# Substitutions in a nanobody against a ParE-like toxin

The target was a ParE-like toxin domain-containing protein.

Target sequence: MSQRSQTLTEGLVAPVNVPEPYRRKAVRQLTLFRCGKNNFTRITANGADYLKIDIGLFWRLLSKNSGKDWELMTHERYSKAIWK

Starting nanobody, numbered sequentially along the chain: QWQLVESGGGLVQAGGSLRLSCTASGFTFSIYMMGWYRQTAGNEREWVAFIDPDGNATYADSVKGRFTISRDNAKNTVYLQMNSLKPEDTAVYYCAAIYIGGGIFQRYWGQGTPVTVSS

All structures and binding outcomes here were computed from modelled interfaces rather than measured.

## 1. D52→K/R107→K

D52→K/R107→K was expected to be a far weaker binder than the starting design. In CDR2, D52 had formed a salt bridge with target R28, while R107 in CDR3 had only grazed target R34 and C35. The candidate could not be placed reliably. Lysine probably repelled R28, although the substitutions were not separated.

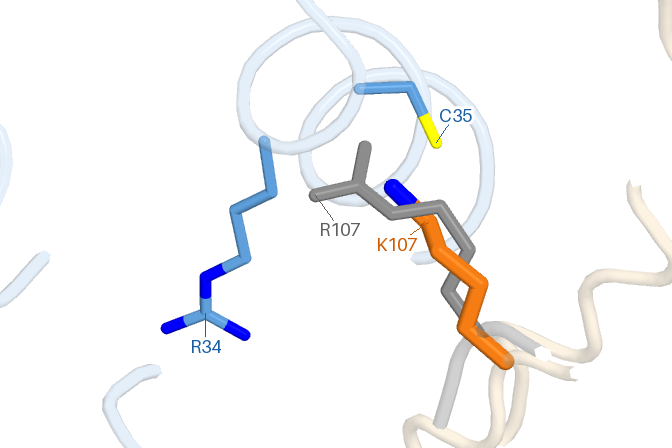
R107→K beside target R34 and C35, overlaid on the earlier pose, with the old side chain gray, the new one orange and target residues blue. Only one of the repeated predictions is pictured each time, with dashes for its possible hydrogen bonds; the description keeps to bonds found in a majority of the models.

## 2. T58→Q

T58→Q was predicted to impair binding severely. This CDR2 threonine had hydrogen-bonded to target K37. Glutamine can also form hydrogen bonds, but its extra length may have fitted poorly; no dependable pose was available to check.

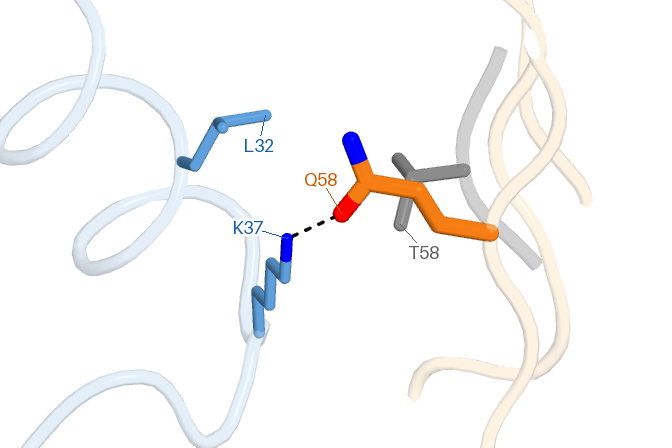
T58→Q with target L32 and K37.

## 3. M33→S/F105→D

M33→S/F105→D was a much poorer predicted binder than the start. M33 in CDR1 had rested against target L32, and F105 in CDR3 against target R34 and C35. The new binding mode was uncertain, but small polar replacements presumably sacrificed nonpolar packing at one or both sites.

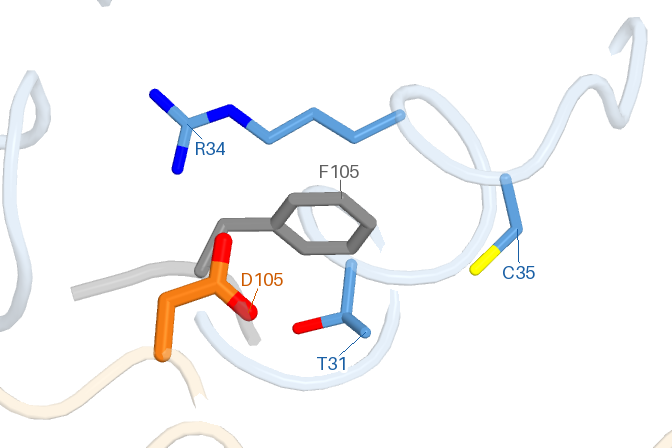
F105→D overlaid on the earlier pose, with target T31, R34 and C35.

## 4. D52→Q

D52→Q underperformed the start in silico by a wide margin. Neutral glutamine could not reproduce the salt bridge to target R28, and no convincing complex emerged. This suggested that losing aspartate was costly even without adding a repelling charge.

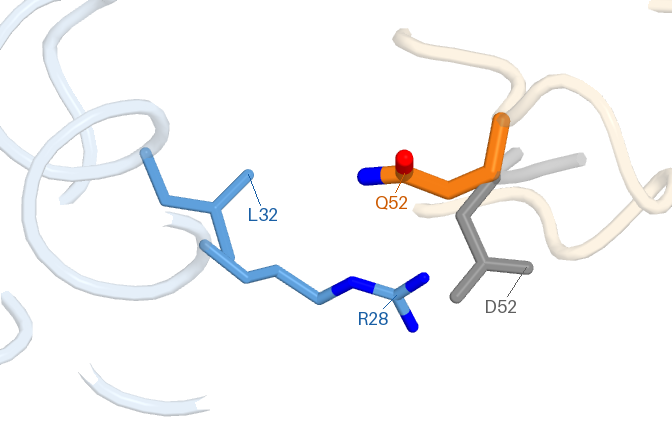
D52→Q with target R28 and L32.

## 5. Y99→F

Y99→F, in CDR3, was expected to be a much weaker binder. The tyrosine had only brushed target T31, and the candidate had no reliable pose, so the contacts did not explain why removing a hydroxyl mattered so much.

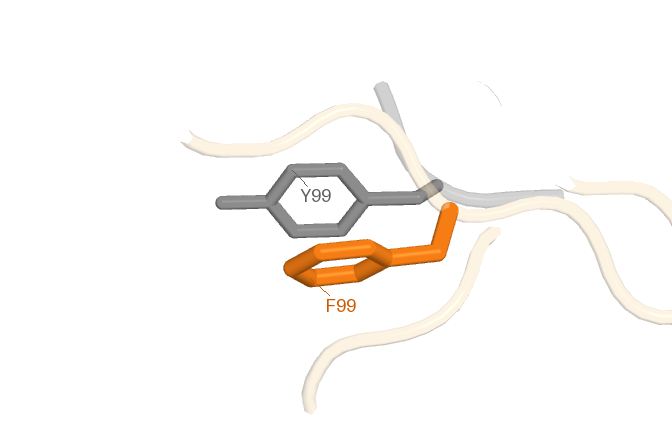
Y99→F, with no target residue near enough to draw.

## 6. I100→S/G102→Y

I100→S/G102→Y left predicted binding about the same. In CDR3, serine kept isoleucine's packing against target T31 and added hydrogen bonds to target T9 and T31. Y102 made a backbone hydrogen bond with target L8, which glycine had barely reached. Binder M33 and I104 also gained contacts, but F105 lost its packing against target C35, perhaps offsetting the gains. The start remained the running best.

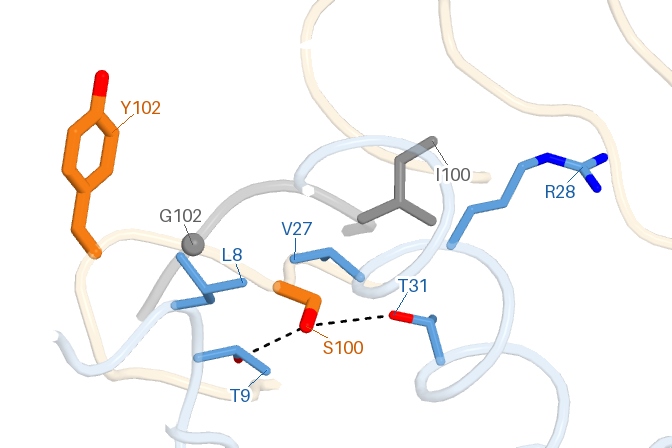
I100→S/G102→Y with target L8, T9, V27, R28 and T31.

## 7. N56→E

N56→E was predicted to improve binding and became the running best. The CDR2 asparagine had made no lasting target contact, whereas glutamate lightly touched target R28, plausibly adding electrostatic attraction. Elsewhere, binder G103 gained a backbone hydrogen bond with target L8. Binder T58 lost its hydrogen bond to target K37, so that bond appeared dispensable.

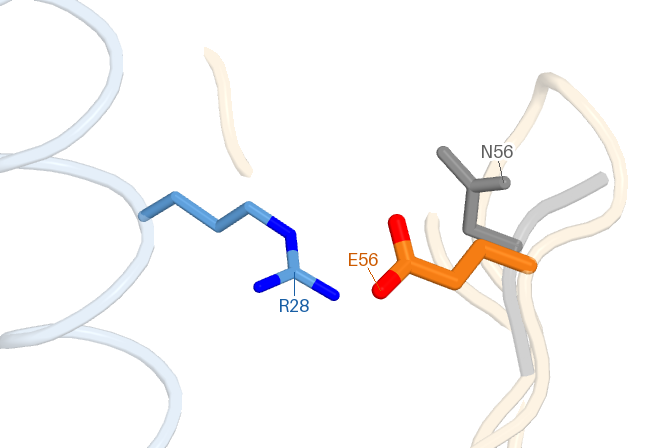
N56→E with target R28.

## 8. T58→N/G103→V

T58→N/G103→V was a poorer predicted binder than the running best. T58 had leaned on target K37; asparagine hydrogen-bonded to it and contacted target L32. In CDR3, valine kept glycine's backbone bonds to target T9 and E10 but lost the bond to L8, while binder F105 lost contact with target T31. A branched side chain may have constrained the loop, though neither substitution was tested alone.

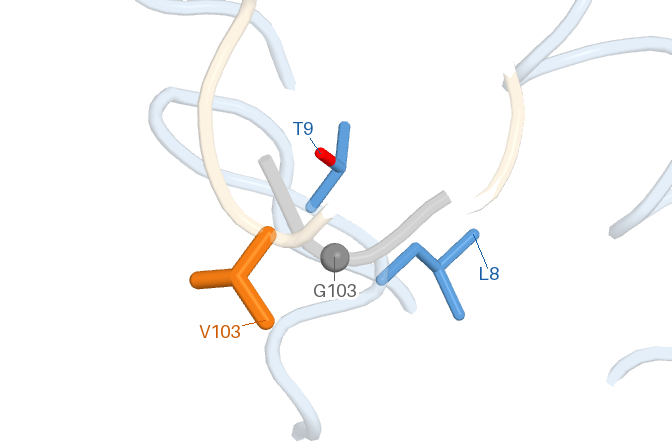
G103→V with target L8 and T9.

## 9. G101→V

G101→V underperformed the running best in silico. Glycine had skimmed target V27, valine found no steady partner, and binder G103 lost its backbone bond with target L8. Glycine permits backbone angles that valine disfavors, which may have helped CDR3 align with the target strand.

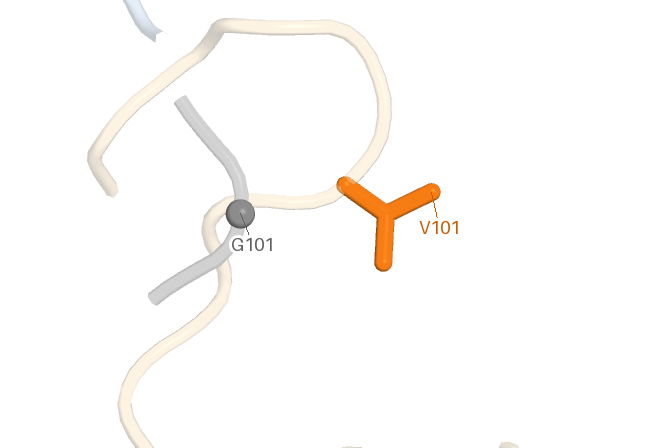
G101→V, with the old binder overlaid on the new pose and no target residue near enough to draw.

## 10. A57→L/G102→R

A57→L/G102→R was expected to be a stronger binder, and both substitutions joined E56 in the running best. Where glycine had made only glancing contacts, R102 hydrogen-bonded to target Q6 and the T7 backbone and lay against L8, although it approached the like charge of target R23. In CDR2, L57 just reached target R28, where alanine had no steady contact, and E56 now packed against that arginine. The contacts hinted at a larger role for R102, but no candidate isolated it.

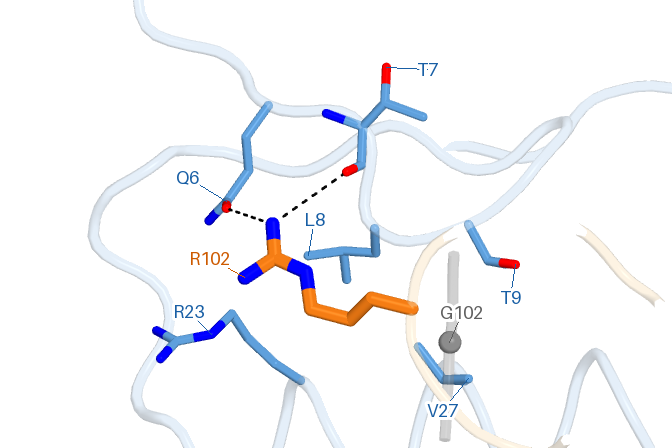
G102→R with target Q6, T7, L8, T9, R23 and V27.

## 11. R107→Y

R107→Y was predicted to impair binding greatly. Arginine had made only marginal contact with target R34 and C35, and the candidate yielded no trustworthy pose. Those contacts left the size of the loss unexplained.

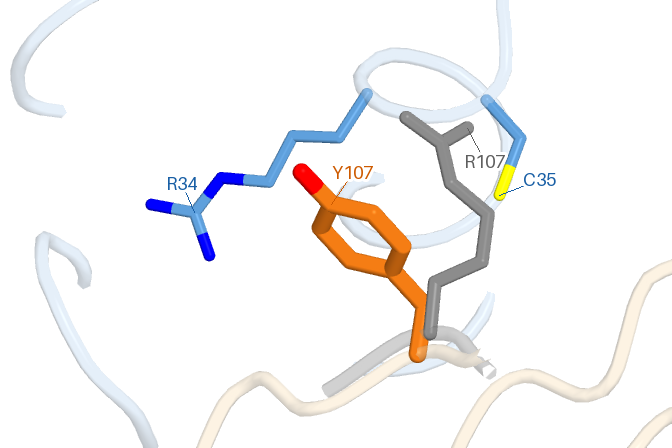
R107→Y with target R34 and C35.

## 12. F105→N

F105→N was a far poorer predicted binder than the running best. Asparagine exchanged the ring's packing against target R34 and C35 for a hydrogen bond to target T9. Binder I100 also lost contact with target R28, and binder R102 with target Q6 and L8, suggesting that the ring had helped seat CDR3.

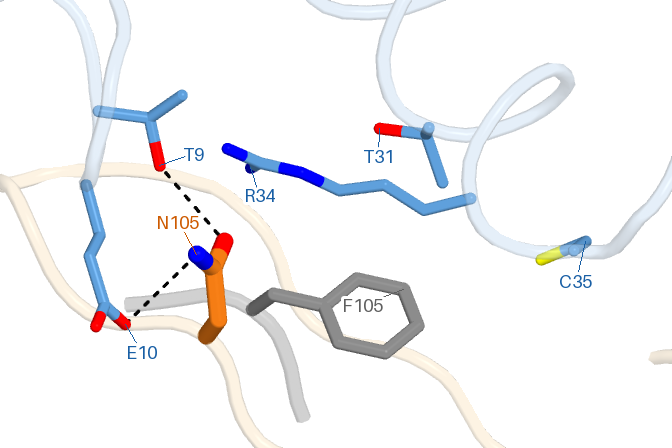
F105→N with target T9, E10, T31, R34 and C35.

## 13. F105→G

F105→G underperformed heavily in silico. Without a side chain, the position had no persistent target contact. Binder Y37 lost its hydrogen bond to the target C35 backbone, and binder I98 and I100 came away from target C35 and T31, respectively. Phenylalanine again seemed to support contacts beyond its own.

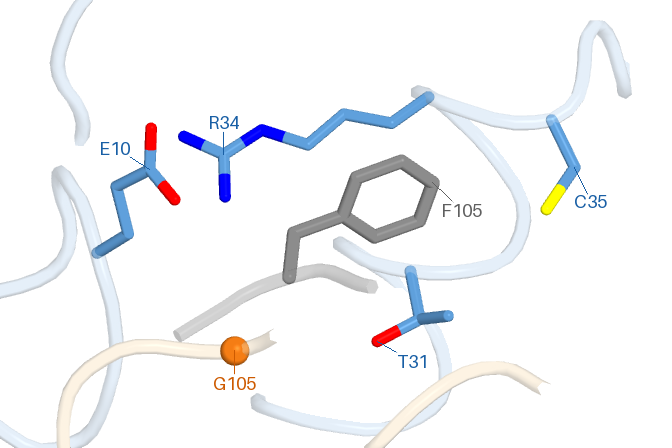
F105→G with target E10, T31, R34 and C35.

## 14. E56→T

E56→T was a comparable predicted binder and was not carried forward. Glutamate had by now formed a salt bridge with target R28, which threonine scarcely touched. New packing of binder Y37 against target C35 and a backbone bond from binder I104 to target T9 may have compensated. A negative charge at 56 thus looked optional in this background.

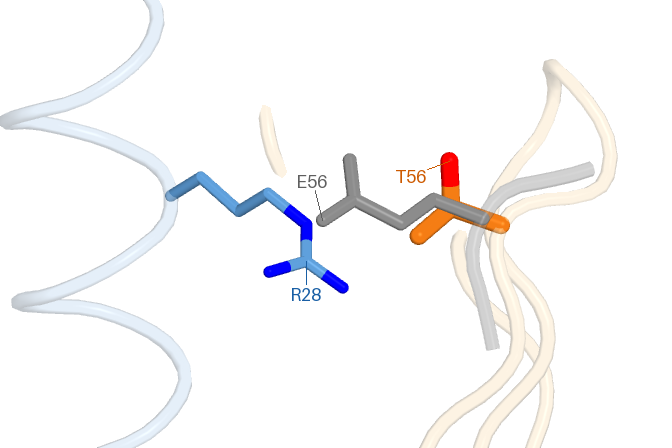
E56→T with target R28.

## 15. R102→W

R102→W outperformed the running best in silico and replaced it. Tryptophan gave up the hydrogen bonds to target Q6 and T7, kept contact with L8, and spread across R23, R24 and V27 on the target helix. Its broad, neutral ring probably suited the nonpolar side chains and arginine stems there while relieving repulsion from R23. Binder I104 gained a backbone bond to target T9 as binder G103 lost its own, and also settled against target E10.

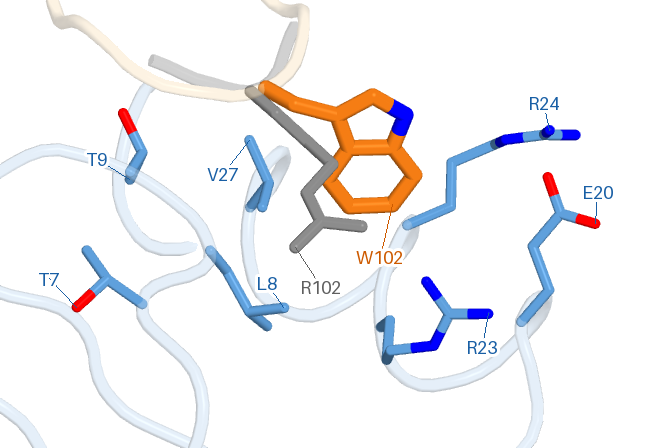
R102→W with target T7, L8, T9, E20, R23, R24 and V27.

## 16. F50→V/D52→E

F50→V/D52→E was expected to be a far weaker binder than the running best. Glutamate preserved the salt bridge with target R28 but not aspartate's packing, and valine hardly reached target L32 and C35, which F50 had covered. Binder M33 and I98 lost their hold on that same patch, and W47 lost its bond to the target G36 backbone. New contacts from binder W47 and R107 apparently could not compensate. Either CDR2 substitution, or both, could have been responsible.

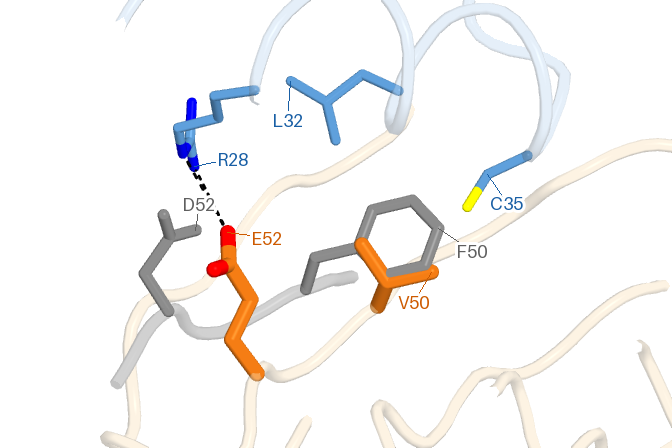
F50→V/D52→E with target R28, L32 and C35.

## 17. D52→Y

D52→Y was predicted to impair binding sharply. Tyrosine lay against target R28 and L32 and hydrogen-bonded to the R28 backbone, but could not keep the salt bridge. Binder D54 paired with R28 instead, while binder E56 lost its packing there and T58 its hydrogen bond. A nearby acid seemed a poor stand-in for aspartate at 52.

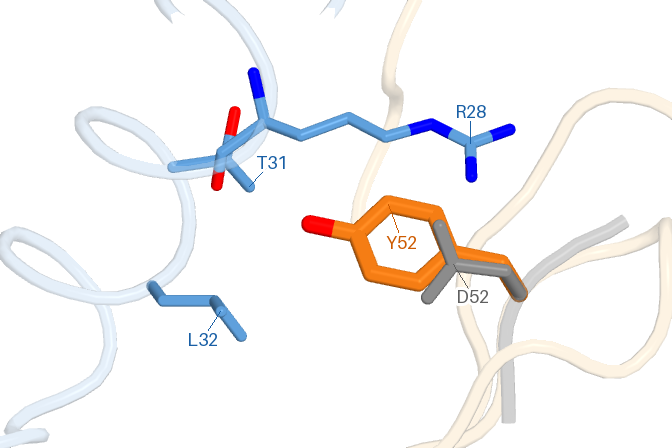
D52→Y with target R28, T31 and L32.

## The overall best design

Candidate 15, carrying N56→E/A57→L/G102→W, ranked highest and was a far better predicted binder than the start.

Final sequence: QWQLVESGGGLVQAGGSLRLSCTASGFTFSIYMMGWYRQTAGNEREWVAFIDPDGELTYADSVKGRFTISRDNAKNTVYLQMNSLKPEDTAVYYCAAIYIGWGIFQRYWGQGTPVTVSS

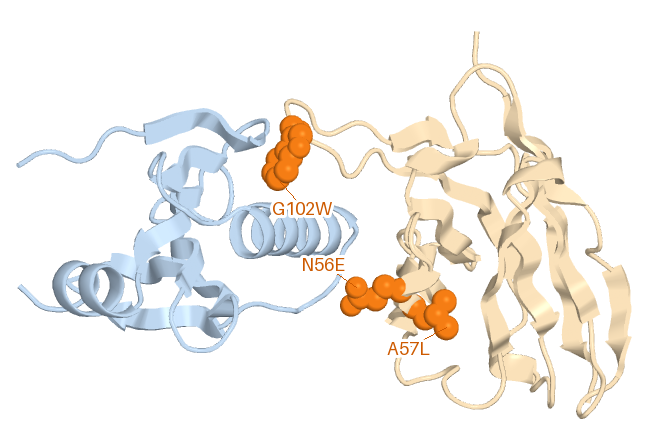
The final complex, with the target pale blue, the binder pale orange and side chains that differ from the start as orange spheres.

## What this target wanted from a binder

Along the target helix, the predictions favored a short acid beside nonpolar packing. Binder D52 paired with target R28, supported by the more replaceable E56 and by T58. Binder M33, F50, I98, I100 and F105 covered target T31, L32, R34 and C35, while framework Y37 and W47 hydrogen-bonded to the target backbone at C35 and G36.

In CDR3, the predictions favored tryptophan at 102, spanning target L8 and the helix; tyrosine, tried only alongside I100→S, brought no net gain. They also favored keeping glycine at 101 and 103, where the loop's backbone bonded to target L8 through E10.

The substitutions to avoid, by these predictions, were those that removed D52, shrank F105 or put valine at 101. Shrinking M33 or F50 and replacing G103 were suspect, though tested only in pairs. Binder T58, Y99 and R107 were also best retained, the last two despite having very little target contact.